Target, the endolytic peptidoglycan transglycosylase RlpA from Erythrobacteraceae (possibly a single domain of it): MDTAPKPAAVEAITEQAEGELLGSGLASWYGKEFKGRRTASGEKFDPAELTAAHPTLPFGSLVRVTNTKTGQNVVVRINDRGPYTHKRMIDVSQAAARELGLIGPGSGQVSIALLGE

Starting binder, a 114-residue nanobody (VHH): QVQLVESGGGLVQAGGSLRLSCAASGSTSSIYLTGWYRQAPGKQRELVAAILKSGKASYADSVKGRFTLSRDNAKNTVYLQMNSLKPEDTAVYYCNVQSGDNYWGQGTQVTVSS

A model of the two together, with the target as the first chain:
Amino acid sequence: MDTAPKPAAVEAITEQAEGELLGSGLASWYGKEFKGRRTASGEKFDPAELTAAHPTLPFGSLVRVTNTKTGQNVVVRINDRGPYTHKRMIDVSQAAARELGLIGPGSGQVSIALLGE
Amino acid sequence: QVQLVESGGGLVQAGGSLRLSCAASGSTSSIYLTGWYRQAPGKQRELVAAILKSGKASYADSVKGRFTLSRDNAKNTVYLQMNSLKPEDTAVYYCNVQSGDNYWGQGTQVTVSS
């Protein structure tokens, strides 16, 4: 029966279900010039949706992005490709950047975890 | 720093097969994702296939069923098996790894003759 309380092993499983940590790197966010352009997945970019660009993760992947300095985090859906520069790992939507505290500084160090893997 | 060496490219007739290798060295423990891109002359570089450290792979529609990724974690090497090659697969193929930083190989030429 699945009604019993869950012990410490369930908490460990829940932490794994919250995501597989992939790594840390620099994040920035999309400027206004991209509003309405089609992303690489074919969607129109909507700066109010919680989405991101990653060079290689499958489209539709859910990723928890965490600002490593502040602990702020947000879940984004990968719907675009890039960035392709050496030092930038992920570019997030304006809405995601706001949740991460990145609007003011323009970029910041984050970690990413893949959810549902 | 991560260094990448691609190998296995070459000239092959349509319908043939090649296996590309991407061997990583250096600070490889943080690599979480390896991808293969290709670029034909005058075209943008496009993602062909990608594989997670776990072995889960994804493919562009144009290569599904023909290309297969695999990995040997002990050798830090990812393989792209390319079967049923077509002239439109002609391109320079680049290995890319994600570790938080973005590393590219030098590329290996694949030429498929009709």

The site spans the target's strand residues E20 to L26, a loop from H54 to P58 and another around P83 to M89. At the start, binder Y32 lies against target L22, H54 and I112, while binder L33, Y37 and L47 gather around target T56. CDR3 meets target H86 through D101, N102 and Y103. Numbering is sequential along each chain, with no antibody scheme.

All structures and binding outcomes here are computed, not measured. Each mutant is built on the running best and compared with it.

## Mutant 1: Y32W

Our model suggests that Y32W hinders recognition of the target. In CDR1, Y32 rests against target L22, H54 and I112 and hydrogen-bonds to H54. With tryptophan, the binder cannot be placed reliably, so there are no new contacts to read. The larger ring may simply fit poorly. The starting design remains the running best.

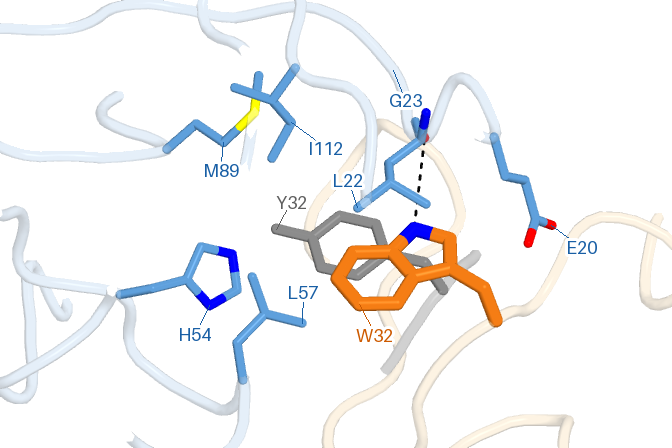
Y32W near target L22, H54 and I112, with the old side chain in gray, the new one in orange and target residues in blue. Each close-up shows one of several predicted models, with close polar atoms joined by dashes; only those that persist from model to model count as bonds in the text.

## Mutant 2: L33I/D101L

For L33I/D101L, the predicted affinity is a large improvement over the running best. In CDR1, I33 touches target T56 and L57, as leucine does. In CDR3, D101 contacts target H86 and forms a salt bridge with K87, whereas L101 lies against both. Elsewhere, binder A50 reaches target T56, and binder W104 settles against target Y84 and hydrogen-bonds to its backbone. Binder Y37 loses its bond to T56.

An exposed salt bridge is often worth little, and covering the histidine ring and the lysine's carbon chain may be worth more, though neither change is tested alone. Both are carried forward.

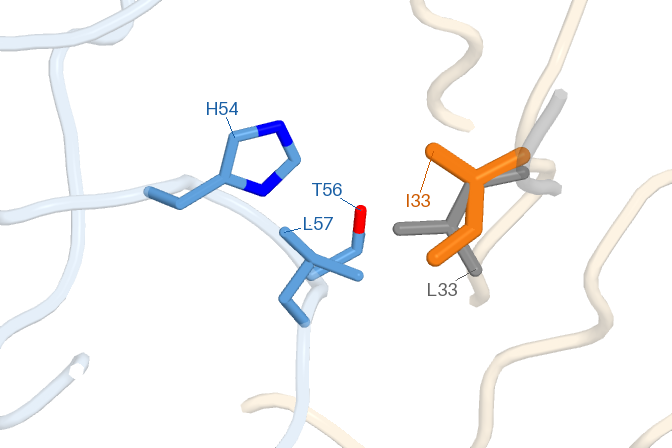
L33I beside target H54, T56 and L57.

## Mutant 3: N96L

It would seem that N96L leaves predicted affinity for the target higher. N96, in CDR3, only grazes target P55 and T56, while leucine sits against P55. A nonpolar side chain plausibly suits the proline ring better than an amide does.

The contacts also shift toward the target's strand. Binder Y32 gives up H54, including the hydrogen bond, and M89, but gains L21. Binder I33 reaches L22, and binder L52 reaches E20. The gain may owe something to this resettling. N96L joins the running best.

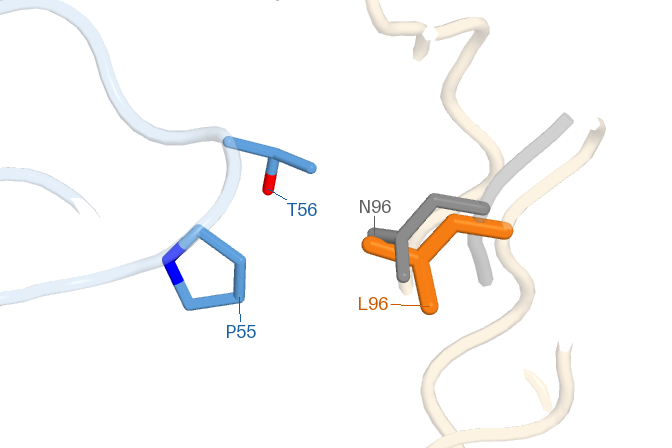
N96L beside target P55 and T56.

## Mutant 4: S58Y/G100R

By the model's reckoning, S58Y/G100R is a weaker binder than the running best. S58, in CDR2, hardly reaches the target, whereas tyrosine covers target T56, L57 and P58 and hydrogen-bonds to the backbone of T56 and L57. In CDR3, R100 skims target S24, G25 and K87, little different from glycine. Binder Y32 loses target L21.

The added contacts do not explain the decline. Arginine near K87, or the loss of glycine's flexibility, could outweigh them, but the changes cannot be separated. Neither is kept.

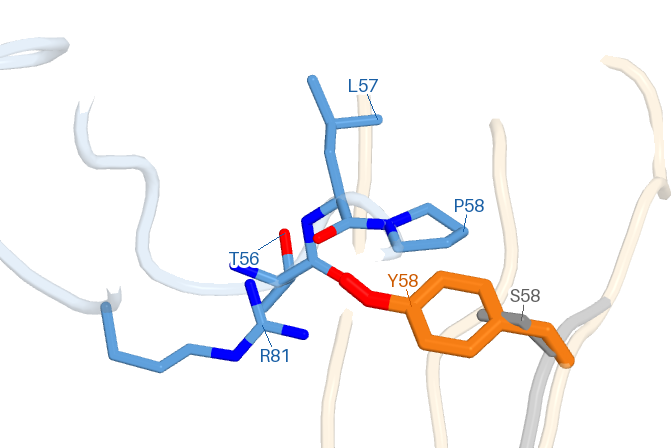
S58Y beside target T56, L57, P58 and R81.

## Mutant 5: Y32G/G100Q

Our model suggests that Y32G/G100Q greatly hinders recognition of the target. In the running best, Y32 lies across target L21, L22 and G23, and glycine leaves only a faint touch on L22. Q100 adds no firm contact. Binder I33 moves from target L22 to L57, and binder L96 picks up target T56.

Uncovering the strand is a likely cost, although replacing G100 may also contribute. Both changes are dropped.

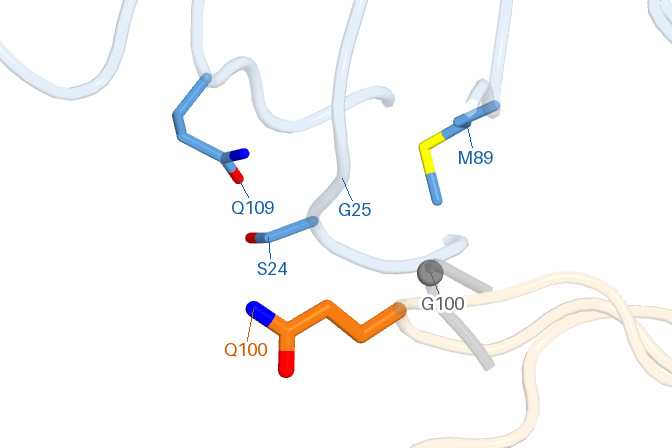
G100Q near target S24, G25 and M89.

## Mutant 6: L96N/G100E

For L96N/G100E, the predicted affinity is a steep decline from the running best. The restored asparagine hydrogen-bonds to target T56 in place of leucine's contact with P55. Binder Y32 returns to target H54 and M89 and leaves L21 and G23, while binder I33 loses L22. E100 only brushes target S24, G25 and K87.

This largely reverses the shift seen in mutant 3, suggesting that position 96 influences how CDR1 sits. The glutamate may add to the loss, since three different replacements of G100 have now appeared in weaker pairs. The running best stands.

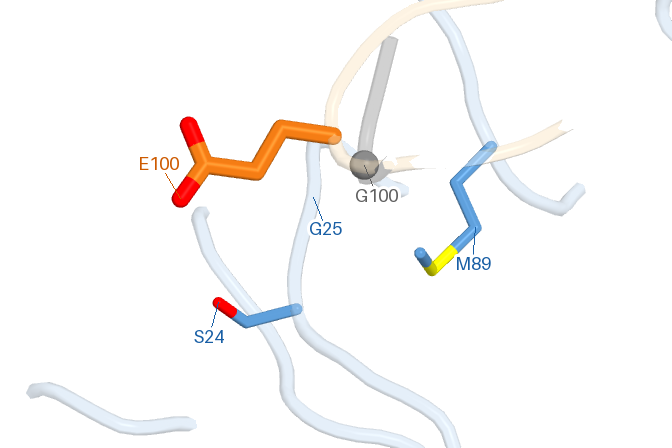
G100E near target S24, G25 and M89.

## Mutant 7: L101S/N102R

It would seem that L101S/N102R leaves predicted affinity for the target much lower. In the running best, L101 covers target H86 and K87. N102 hydrogen-bonds to the target backbone at T85 and R88, and its own backbone bonds with H86.

The mutant yields no dependable binding arrangement. Serine offers little nonpolar surface, and arginine is probably too long to reproduce asparagine's bonds, besides bringing positive charge near K87 and R88. Either could be responsible, and neither is kept.

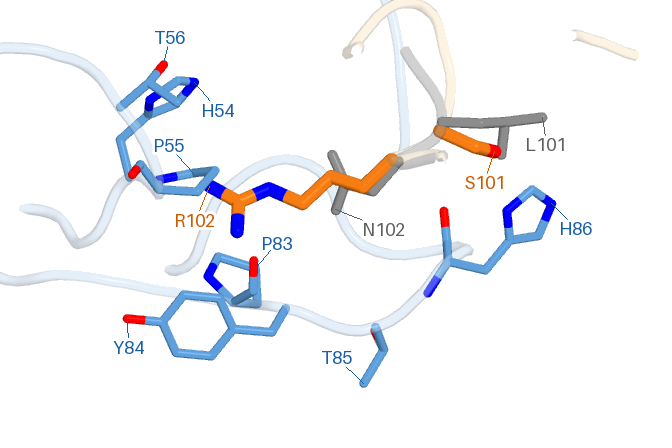
L101S/N102R laid onto the earlier design's pose, near target P83, Y84, T85 and H86.

## Mutant 8: A50V/L101F

By the model's reckoning, A50V/L101F is about as good a binder as the running best. V50, in CDR2, touches target T56 as alanine does, and F101 covers target H86 and K87 as leucine does. Binder N102 gains a hydrogen bond to the backbone of target P83, while binder I33 loses T56.

Both positions seem to accept these larger nonpolar side chains without profiting, unless opposite effects cancel. The running best keeps A50 and L101.

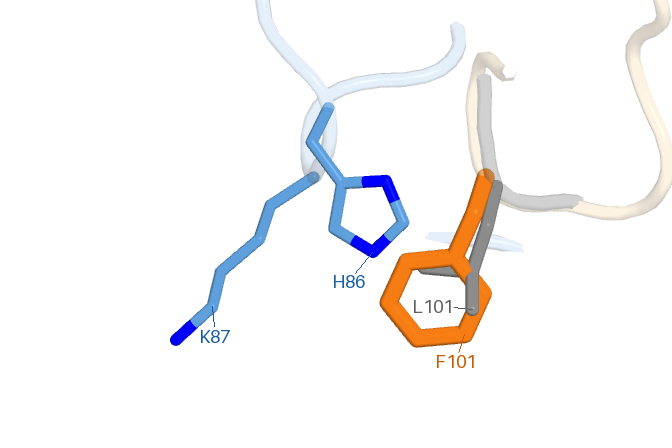
L101F beside target H86 and K87.

## Mutant 9: Y32D/I33Y

Our model suggests that Y32D/I33Y severely hinders recognition of the target. Before the changes, Y32 covers target L21 to G23, and I33 contacts target L22 and T56. Afterwards, the binder's position is too uncertain to assign contacts.

Aspartate would put a charge against a leucine-rich stretch, and tyrosine may be too bulky for the space isoleucine fills. The pair does not show which matters more, and it is discarded.

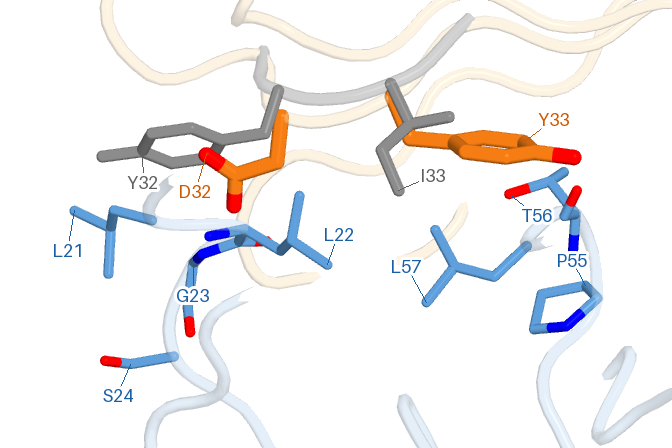
Y32D/I33Y laid onto the earlier design's pose, near target L21, L22, G23, T56 and L57.

## Mutant 10: A50H/S58I

For A50H/S58I, the predicted affinity is a large drop from the running best. A50 sits against target T56, and S58 lies at the fringe of T56 and P58. The model finds no convincing way to dock the mutant.

Histidine is bigger and more polar than the valine of mutant 8 and could crowd T56. Isoleucine, which offers no side-chain hydrogen bond at 58, may share the blame. Neither change is carried forward.

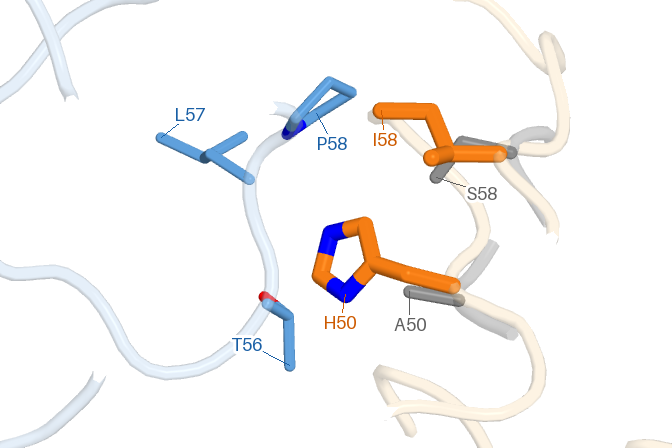
A50H/S58I laid onto the earlier design's pose, near target T56, L57 and P58.

## Mutant 11: Y32A/L96Y

It would seem that Y32A/L96Y leaves predicted affinity for the target far lower. A32 keeps target L22 but loses L21 and G23. Y96 touches target T56 as well as the P55 that leucine contacts. Binder I33 loses L22, and binder W104 loses its hydrogen bond to the backbone of target Y84.

Alanine may cover too little of the strand, and the ring at 96 may nudge its neighbours out of place. Their shares are unknown, and both are dropped.

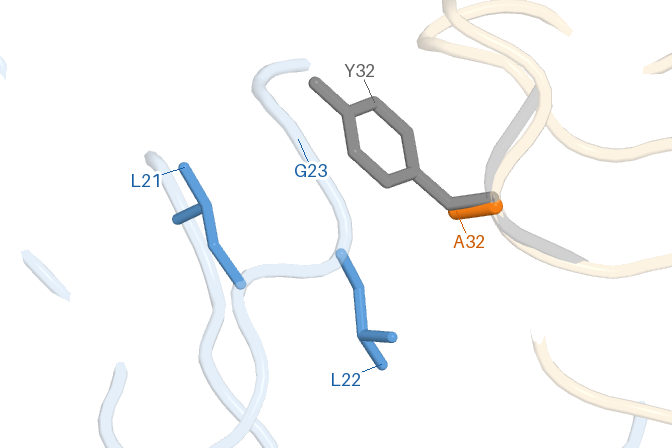
Y32A beside target L21, L22 and G23.

## Mutant 12: L101I/N102E

By the model's reckoning, L101I/N102E is a much weaker binder than the running best. The changes replace the leucine covering target H86 and K87 and the asparagine bonded to the backbone of T85 and R88, and no trustworthy complex emerges.

Glutamate's side chain cannot donate hydrogen bonds as asparagine's does. With mutant 7, this points to N102 as sensitive, but both mutants also alter 101, where isoleucine's branching could matter. The running best is unchanged.

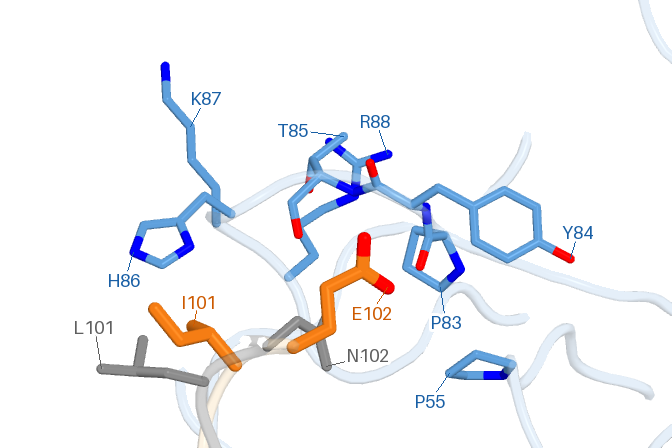
L101I/N102E near target T85, H86, K87 and R88.

## Mutant 13: S58N/Q98M

Our model suggests that S58N/Q98M enhances recognition of the target. Where S58 makes only glancing contact, N58 hydrogen-bonds to the backbone of target T56 and rests against target P58. In CDR3, Q98 hydrogen-bonds to target H54, whereas methionine lies against both H54 and P55. Binder L96 loses its contact with P55, and binder I33 loses L22.

A compact amide plausibly suits the loop's backbone, and a flexible nonpolar chain suits the two rings. The credit belongs to the pair, and both changes enter the running best.

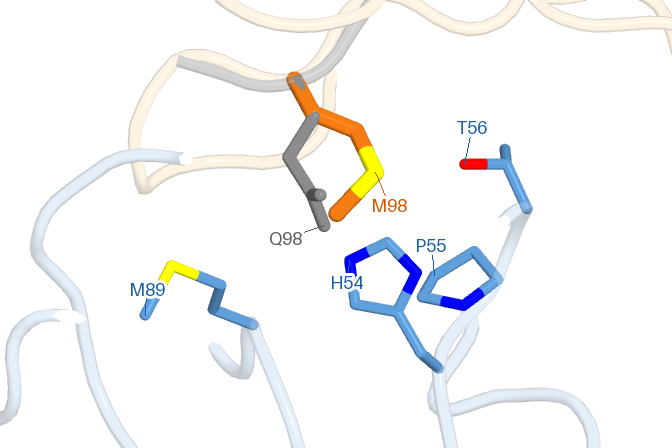
Q98M beside target H54, P55, T56 and M89.

## Mutant 14: Y103I

For Y103I, the predicted affinity is a decline from the running best. Y103, in CDR3, lies against target H86, which isoleucine scarcely reaches. Binder Y37 also loses its nonpolar contact with target P55. A broad aromatic ring probably meets the histidine better than a short, branched side chain can. Y103 stays.

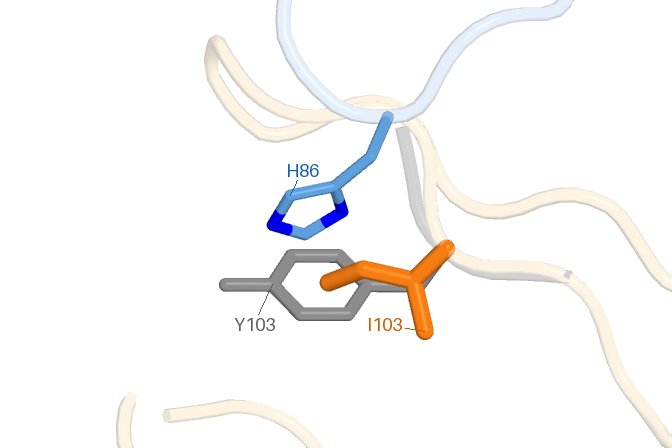
Y103I beside target H86.

## Mutant 15: Y32M

It would seem that Y32M leaves predicted affinity for the target about where it was. Methionine keeps tyrosine's contact with target L22 but not those with L21 and G23, so neither these nor the aromatic ring appear essential.

A32 also touches L22, so the contacts alone do not explain why mutant 11 fares so much worse. Methionine may bury more surface, or L96Y may account for that loss. The running best retains Y32.

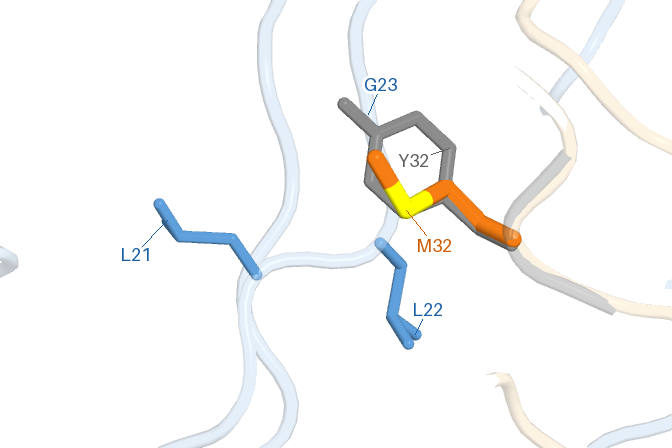
Y32M beside target L21, L22 and G23.

## Mutant 16: L52N

By the model's reckoning, L52N is a far weaker binder than the running best. L52, in CDR2, nestles against target E20 and L22. Asparagine hydrogen-bonds to E20 but gives up that packing, and binder Y32 loses target L21. The new bond apparently cannot repay the lost nonpolar fit. L52 stays.

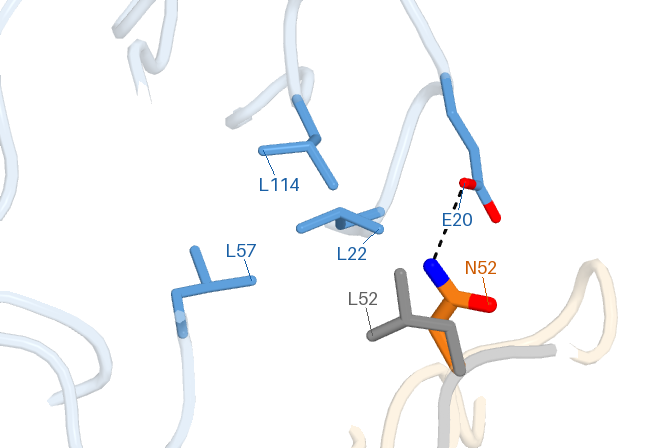
L52N near target E20, L22, L57 and L114.

## Mutant 17: L52F

Our model suggests that L52F strongly hinders recognition of the target. Phenylalanine contacts target L57 instead of E20 and L22. Both replacements of L52 lose the fit against the strand, so nonpolar character alone seems insufficient and leucine's shape probably matters. The change is not kept.

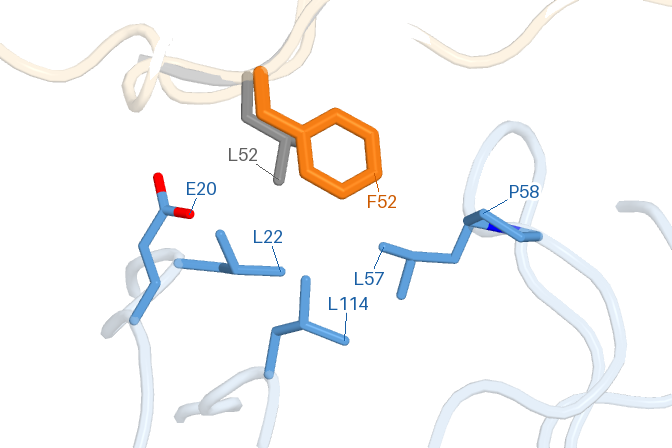
L52F near target E20, L22, L57, P58 and L114.

## The resulting design

The overall best is mutant 13, which differs from the start by L33I/S58N/N96L/Q98M/D101L. It is predicted to bind far better than the starting design, and its interface is modelled with confidence.

Final sequence: QVQLVESGGGLVQAGGSLRLSCAASGSTSSIYITGWYRQAPGKQRELVAAILKSGKANYADSVKGRFTLSRDNAKNTVYLQMNSLKPEDTAVYYCLVMSGLNYWGQGTQVTVSS

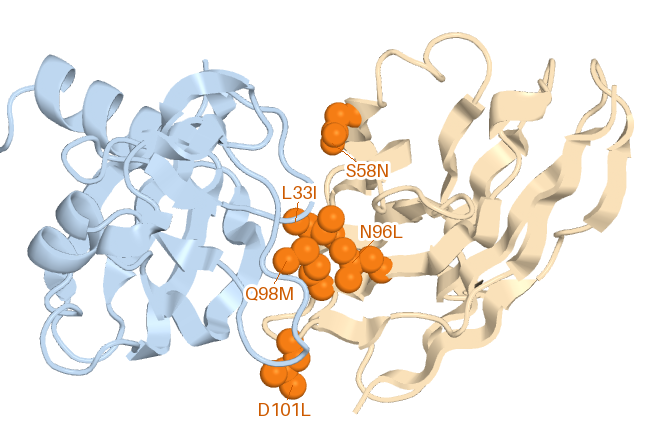
The whole final complex, with the target in pale blue, the binder in pale orange and the side chains that differ from the start as orange spheres.

## What this target wants

Along the target's E20 to G23 strand, the predictions favor leucine at binder 52 and tyrosine or methionine at 32. Binder S54 adds hydrogen bonds to E20.

Around the target's H54 to P58 loop, they favor nonpolar side chains of modest size: I33, alanine or valine at 50, L96 and M98, with N58 bonding to the backbone. L96 helps when introduced alone, although M98 later takes over its contact with P55. Framework Y37 and L47 also hold this loop.

At the target's Y84 to R88 loop, they favor leucine or phenylalanine at binder 101, asparagine at 102 for backbone hydrogen bonds, and tyrosine at 103 against H86. Framework Y37, R45 and W104 surround target Y84.

The clearest changes to avoid, each predicted to weaken binding on its own, are Y32W, L52N, L52F and Y103I. Tiny or charged residues at 32, large rings at 33, 50, 58 or 96, and replacements of G100 or N102 appear only in weaker pairs, so the case against each is less certain. Overall, the predictions favor well-fitted nonpolar contact and hydrogen bonds to the target's backbone over added bulk or charge.